Editing a nanobody against elongation factor 1-beta

Our target is elongation factor 1-beta from Halobacteria: MAITDTDTEQTTTTVTAVLAVRIPDSAGDDLATDAECRLGRIEGVRAVTIDGLRDLEPRFTATLVTVAVTIESGAAVEDLREGLSDAVCVDTVDRLVANG

Our starting nanobody, numbered sequentially rather than by an antibody scheme: EVQLQASGGGLVQAGGSLRLSCAASGRTSRILITAWFRQAPGKEREFVTAILSIGKVMSYTDSVKGRFTISRDNAKNTVYLEMNSLKPEDTAVYYCATAKELLFPLLYSTGLYDYWGQGTQVTVSS

This is the structural model for those sequences.
Amino acid sequence: MAITDTDTEQTTTTVTAVLAVRIPDSAGDDLATDAECRLGRIEGVRAVTIDGLRDLEPRFTATLVTVAVTIESGAAVEDLREGLSDAVCVDTVDRLVANG
Amino acid sequence: EVQLQASGGGLVQAGGSLRLSCAASGRTSRILITAWFRQAPGKEREFVTAILSIGKVMSYTDSVKGRFTISRDNAKNTVYLEMNSLKPEDTAVYYCATAKELLFPLLYSTGLYDYWGQGTQVTVSS
């Protein structure tokens, strides 16, 4: 009795979060584009939407940009949390919630 | 509470220049973004440009790119709009507005902005 492989593991989890992202002052793009690019490189992230800006905190050579984001991921929520927390560009991970 | 004073308007010939100022007072530490809008006679207010509190420009509407420059002086809590190569189509009342947070789909919408200045008239004659 064989079960077909058409029931794939293409599950995408939509997660919302509030992230503090460190953006170097030398970055050339707008803040949302830069944050999207940096977050999109993180393991487990399939797509990132920057929904808005909540805070801007100047630092010595960078700006700490607090963004509200929607992330599409194939990873389990706990694995995504770990990946975001380990990313060099991400200072904090708050309110990480799976939708749906 | 934030109070905004827009100034610097006037009558100028086409091709001329003006600099508008938007001075903020009150609880200015919560300002995240300042925008300029304009309203031509018989039209709705339209987005012109915006700048973040850290001095980074968010956008320029296409019709002013290369001619207008937004900047800010944090020591004076003042945002400027340098308008060069003015055209009769730029004739409008110019308003500055601020918001404490930015929802990106609403950047161009008047509904994002919490506080508004009175506006300053710019008239460009041909």
């Amino acid at each position: 009795m064989a079960i077909t492989d058409t029931d794939t593991e293409q599950t995408t989890t939509t997660v919302t979060a509030v992230l503090a992202v460190r953006i170097p002052d030398s970055a050339g793009d707008d803040l949302a584009t830069d944050a999207e690019c940096r977050l999109g490189r993180i393991e487990g992230v399939r797509a990132v939407t920057i929904d808005g800006l909540r805070d801007l905190e100047p630092r010595f050579t960078a700006t700490l940009v607090t963004v509200a984001v929607t992330i599409e991921s194939g990873a389990a929520v706990e694995d995504l949390r770990e990946g975001l927390s380990d990313a060099v560009c991400v200072d904090t991970v708050d309110r990480l919630v799976a939708n749906g | 509470e934030v109070q905004l004073q827009a100034s610097g308007g006037g009558l100028v010939q086409a091709g001329g220049s003006l600099r508008l100022s938007c001075a903020a007072s009150g609880r200015t530490s919560r300002i995240l973004i300042t925008a300029w809008f304009r309203q031509a006679p018989g039209k709705e207010r339209e987005f012109v440009t915006a700048i973040l509190s850290i001095g980074k420009v968010m956008s320029y509407t296409d019709s002013v790119k290369g001619r207008f420059t937004i900047s800010r002086d944090n020591a004076k809590n003042t945002v400027y709009l340098e308008m060069n190569s003015l055209k009769p189509e730029d004739t409008a009342v110019y308003y500055c507005a601020t918001a404490k947070e930015l929802l990106f789909p609403l950047l161009y919408s008047t509904g994002l902005y919490d506080y508004w200045g009175q506006g300053t008239q710019v008239t460009v004659s041909s």

Every structure and binding outcome here is a computed prediction, not a measurement.

We begin with L32Y+F104L. The binder's Leu32, in CDR1, rests on target Leu53 and Leu56. Its Phe104, in CDR3, covers target Ala32 and Ile50 through Leu53, and makes a backbone hydrogen bond with Asp51. Introducing these edits lowers the predicted affinity, so the starting design remains the running best. The model cannot place this mutant with confidence. Tyrosine may crowd the target's leucines, or leucine may cover less than the ring did.

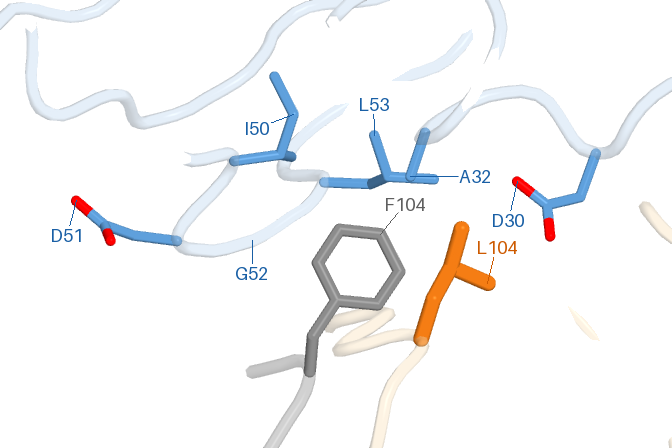
F104L near target Ala32 and Ile50 through Leu53, with the old side chain gray, the new one orange and target residues blue. These views use one predicted model apiece and draw its polar contacts as dashes; a bond that most other predictions lack is treated as absent in the text.

Now take L32F+I54L. Binder Leu32 shares target Leu56 with the binder's Ile54, in CDR2. Modeling suggests that the binder loses affinity, and we drop both edits. No reliable pose emerges. Both positions stay hydrophobic, so shape may matter here as well as chemistry.

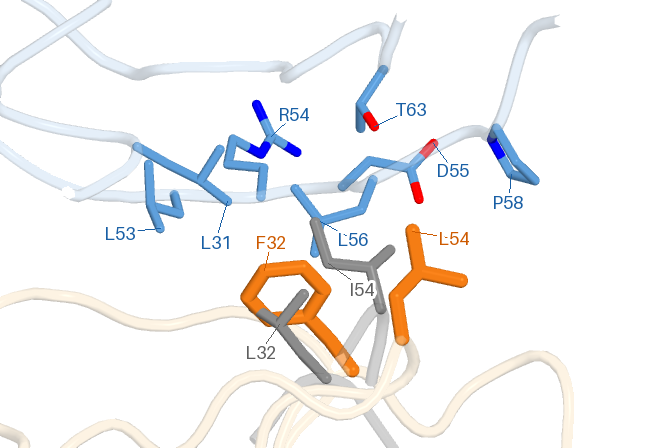
L32F+I54L near target Leu53, Asp55 and Leu56.

In L52A+P105R, we replace binder Leu52, which lies against target Leu53 and Leu56, and binder Pro105, which grazes target Asp51. Compared with the running best, this mutant shows a predicted loss of affinity. Its placement is uncertain. Alanine probably leaves a hydrophobic gap, and any attraction between arginine and Asp51 seems not to compensate.

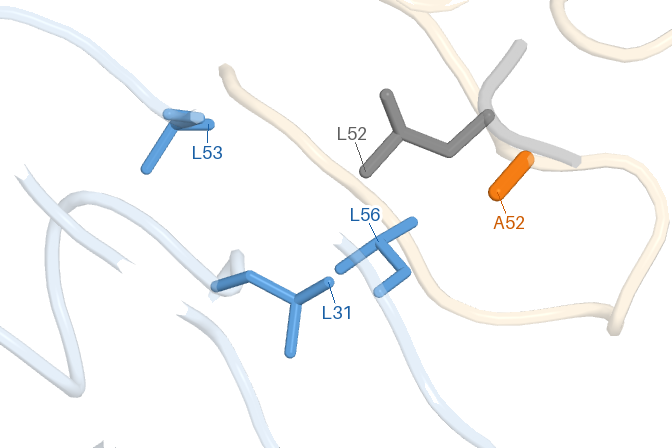
L52A near target Leu31, Leu53 and Leu56.

K100D+L102M+F104Y lies entirely in CDR3. Binder Lys100 has no lasting contact, Leu102 meets target Leu53 through packing and a backbone hydrogen bond, and Phe104 spans the target's Ala32 and the strand around Gly52. For binding, these edits presumably make the mutant superior, and it becomes the running best. Binder Asp100 now brushes target Arg54, while Met102 and Tyr104 keep the backbone bonds and nearly the same packing. An acid may suit that arginine better than lysine does, but we cannot apportion the credit from this mutant.

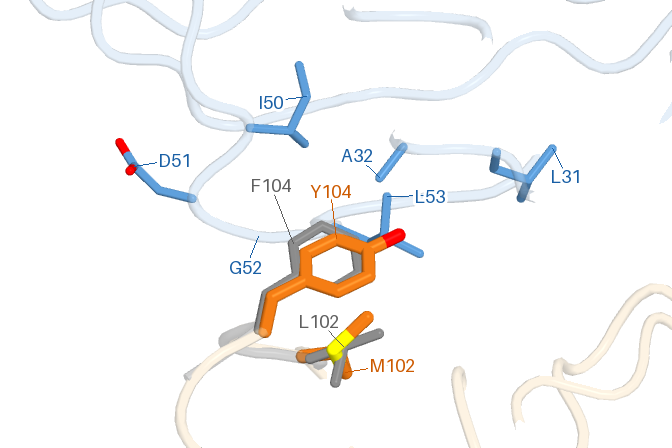
F104Y and L102M near target Ala32, Ile50, Asp51 and Leu53.

Next is S53L+Y104H+P105L. Binder Ser53 and Pro105 make only glancing contact with target Leu56 and Asp51, respectively, while Tyr104 lies between the target's helix and strand. If tested, this mutant should come out far behind the running best. We get no trustworthy pose. Histidine's smaller, more polar ring may be a poor partner for target Ile50 and Leu53, though either new leucine could also interfere.

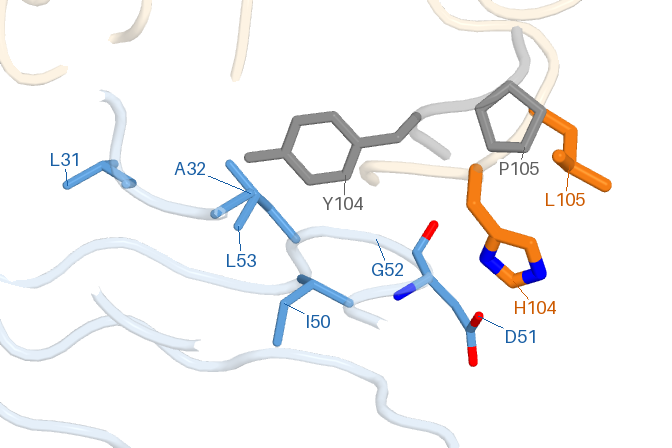
Y104H and P105L, overlaid on the earlier design's pose, near target Ala32, Ile50 and Asp51.

Consider L32F+L103I. In the running best, binder Leu32 touches target Leu53, Asp55 and Leu56, and binder Leu103 skims Asp51 and Gly52. The thing to note is a sharp weakening of predicted affinity. The model finds no convincing arrangement. Phenylalanine at binder position 32 again accompanies a loss, which suggests crowding, although isoleucine's branching could also disturb CDR3.

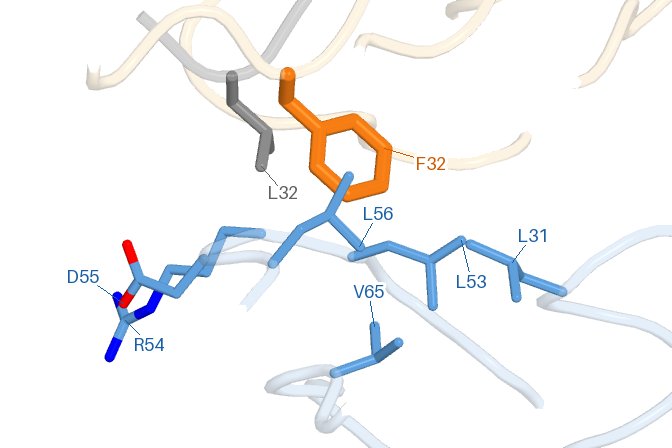
L32F near target Leu53, Asp55 and Leu56.

M102L+Y104F restores two original residues and keeps Asp100. Binder Met102 sits on target Leu53, and Tyr104 on Ala32, Ile50, Gly52 and Leu53. Introducing this pair decreases the predicted affinity. Both backbone hydrogen bonds survive, and Phe104 even adds packing against target Asp51, so the contacts do not explain the loss. We do learn that methionine, tyrosine or both contribute, and we keep them.

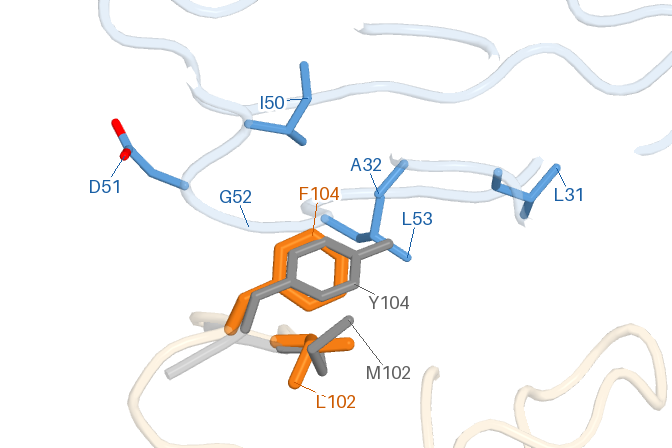
Y104F+M102L near target Ala32, Ile50, Asp51 and Leu53.

With I54T+K56R+L103Y, we change binder Ile54, now against target Leu56, Pro58 and Thr63; binder Lys56, against Leu31; and binder Leu103, at the edge of Asp51 and Gly52. Modeling suggests a large loss of affinity. The binding mode is unresolved. Threonine may give up useful hydrophobic surface, while the two larger side chains may be hard to accommodate.

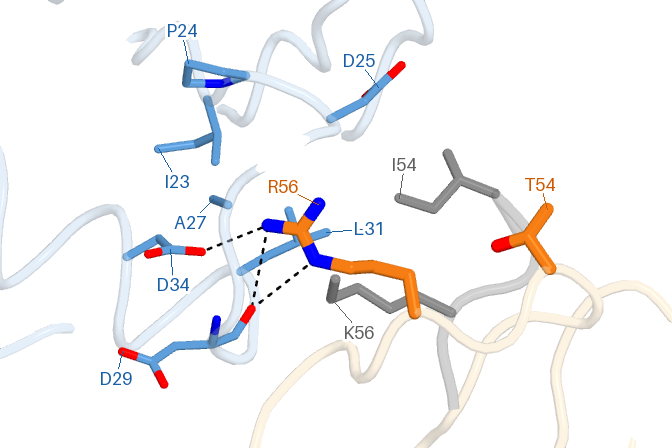
K56R and I54T, with target Asp25, Asp29, Leu31 and Asp34.

L32V+Y104W alters the binder's leucine on target Leu53, Asp55 and Leu56, and its tyrosine beside target Ala32 and Ile50. Against the running best, this mutant shows a steep fall in predicted affinity. It has no dependable pose. Valine may reach too little of the strand, or tryptophan may be too wide to let the backbones pair.

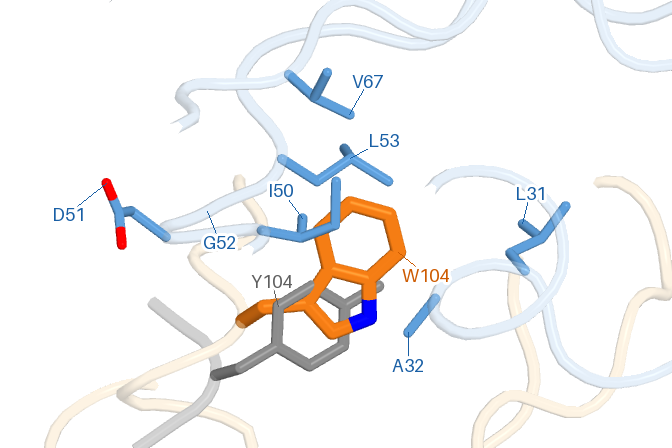
Y104W near target Ala32, Ile50, Gly52 and Leu53.

Now look at L32H+L52R+L103S. Binder Leu32 and Leu52 both cover target Leu53 and Leu56, while binder Leu103 only brushes Asp51 and Gly52. In terms of binding, these edits presumably leave the mutant far inferior to the running best. The model cannot settle on a complex. A likely reason is that burying polar or charged groups against leucines costs them water without supplying hydrogen-bond partners.

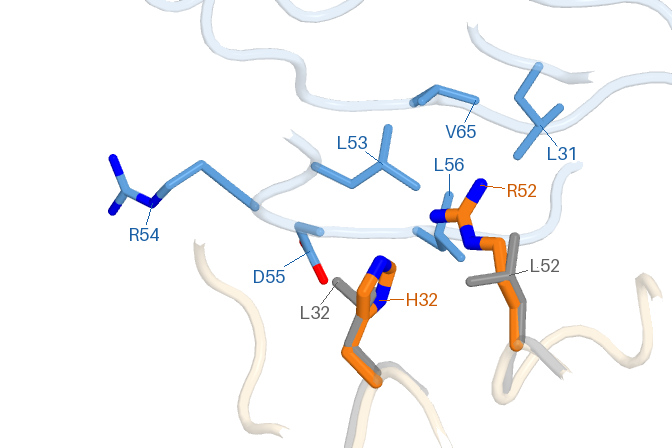
L52R and L32H, overlaid on the earlier design's pose, near target Leu53 and Leu56.

L32V+S53R+Y104K touches all three binding loops. Binder Leu32 and, faintly, Ser53 meet target Leu56, and binder Tyr104 covers Ala32, Ile50, Gly52 and Leu53. In a test, we would expect this mutant to trail the running best badly. Its position on the target is unclear. Lysine trades a broad ring for a charged chain on a mostly nonpolar surface, which may hurt, but the other edits cloud that reading.

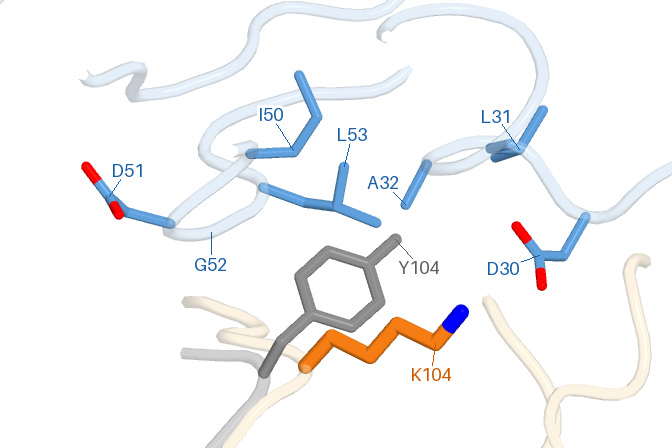
Y104K, overlaid on the earlier design's pose, near target Ala32, Ile50 and Leu53.

L32I+M102L+Y104F changes binder Leu32, Met102 and Tyr104, all of which touch target Leu53. Note that this weakens predicted affinity. Binder Ile32 contacts target Arg54, Asp55 and Leu56 but loses Leu53, while Leu102 and Phe104 preserve their predecessors' contacts. Those two reversions already lose on their own, so we cannot blame isoleucine. It does at least allow a defined pose.

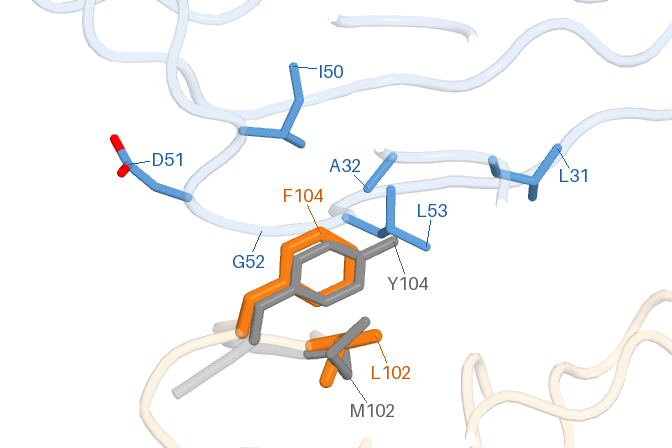
Y104F and M102L near target Leu31, Ala32, Ile50 and Leu53.

In L32M+S53F+K56L, binder Leu32 starts on the target strand, Ser53 just reaches target Leu56, and Lys56 leans on target Leu31. Introducing these edits greatly decreases the predicted affinity. No pose is credible enough to inspect. Phenylalanine may not fit in serine's place, and removing lysine may cost attraction to this acidic target.

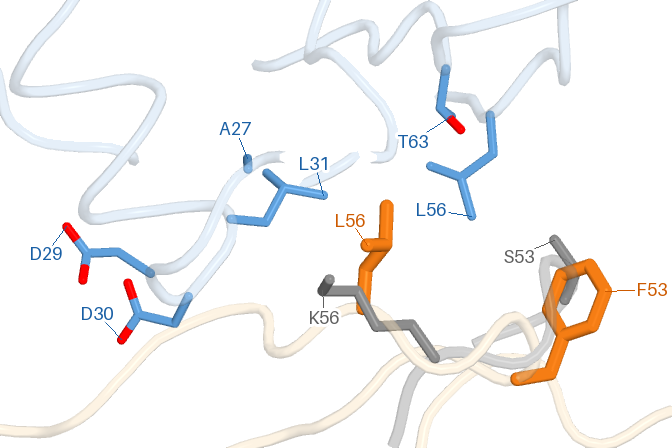
K56L and S53F near target Asp29, Leu31 and Leu56.

Take L32W+L52V, which enlarges one and shortens the other of the binder leucines covering target Leu53 and Leu56. Modeling suggests that the binder loses a great deal of affinity. The model gives no firm placement. Extra bulk at one position apparently does not make up for less at the other.

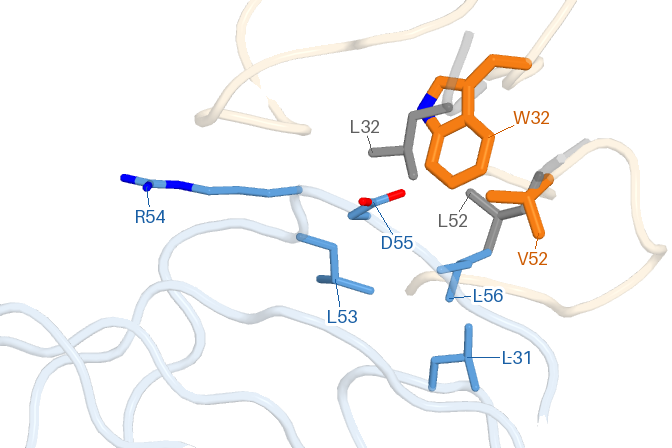
L32W+L52V near target Leu53, Asp55 and Leu56.

In R30S+L103N, binder Arg30, in CDR1, has no stable target contact, and binder Leu103 lightly touches target Asp51 and Gly52. Compared with the running best, this mutant shows a predicted gain in affinity, and we carry both edits forward. Binder Asn103 hydrogen-bonds to target Arg54, and the backbone of binder Met102 gains a bond to that arginine too. Ser30 stays out of contact. The amide plausibly suits this polar spot better than leucine, though an indirect effect of serine remains possible.

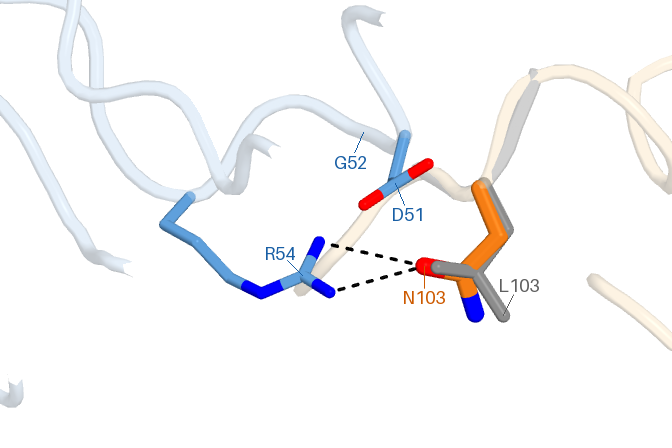
L103N near target Asp51, Gly52 and Arg54.

P105D+T110V replaces binder Pro105, which grazes target Asp51, and binder Thr110, which makes no consistent contact. For binding, the pair presumably makes this mutant superior, and it becomes the running best. Neither Asp105 nor Val110 holds a steady contact with the target, so the contacts offer no explanation. A change in CDR3's preferred shape is one possibility.

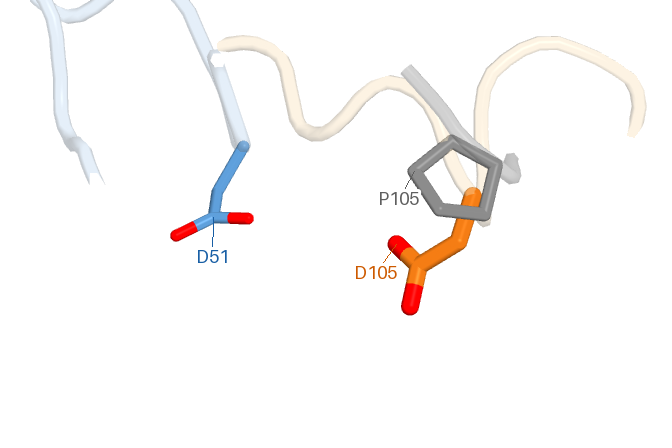
P105D near target Asp51.

Now L32T+S53G+N103D. Binder Leu32 packs against target Leu53, Asp55 and Leu56, Ser53 skims Leu56, and Asn103 hydrogen-bonds to target Arg54. If tested, this mutant should fall far behind the running best. There is no reliable complex to examine. Aspartate could in principle pair with the arginine, but threonine may lose hydrophobic packing and glycine may loosen CDR2.

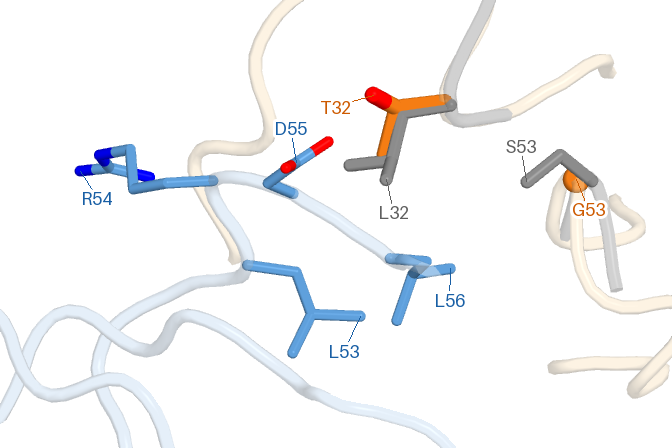
L32T and S53G, overlaid on the earlier design's pose, near target Leu53, Asp55 and Leu56.

The best design overall carries R30S+K100D+L102M+L103N+F104Y+P105D+T110V. It has a confidently modeled interface and is predicted to bind far better than the start.

Its sequence is: EVQLQASGGGLVQAGGSLRLSCAASGRTSSILITAWFRQAPGKEREFVTAILSIGKVMSYTDSVKGRFTISRDNAKNTVYLEMNSLKPEDTAVYYCATADEMNYDLLYSVGLYDYWGQGTQVTVSS

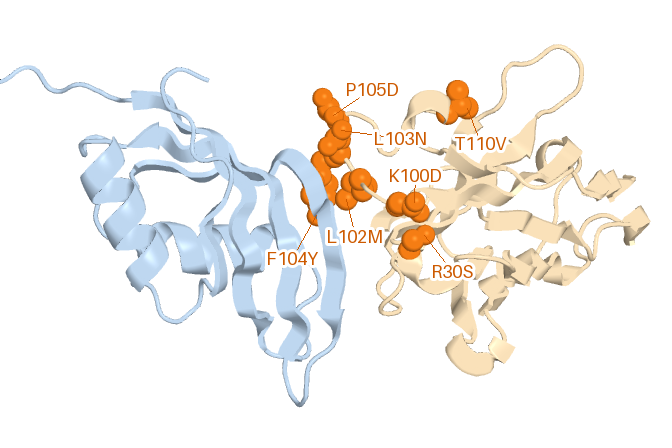
The whole final complex, with the target pale blue, the binder pale orange and side chains that differ from the start as orange spheres.

So what does this target want? The predictions favor a binder that follows its strand from Ile50 to Leu56, with backbone hydrogen bonds from binder Met102 to target Leu53 and from binder Tyr104 to target Asp51. Methionine and tyrosine are preferred as a pair over leucine and phenylalanine, with the ring reaching across to the target's helix at Ala32.

They also favor medium-sized aliphatic side chains over the target's leucines: binder Leu32 and Leu52 on Leu53 and Leu56, and binder Ile54 on Leu56, with binder Lys56 resting on Leu31. Target Arg54 calls for polar partners, here a salt bridge from binder Glu101 and hydrogen bonds from Asn103 and the Met102 backbone.

The predictions argue against bulky, shortened or polar replacements for binder Leu32 and Leu52, against replacing Ser53, and against leucine, histidine, tryptophan or lysine at binder position 104. Those edits always come with others, so each individual warning is an inference. What the predictions favor is keeping the hydrophobic fit and the backbone pairing intact while refining the polar contacts around target Arg54.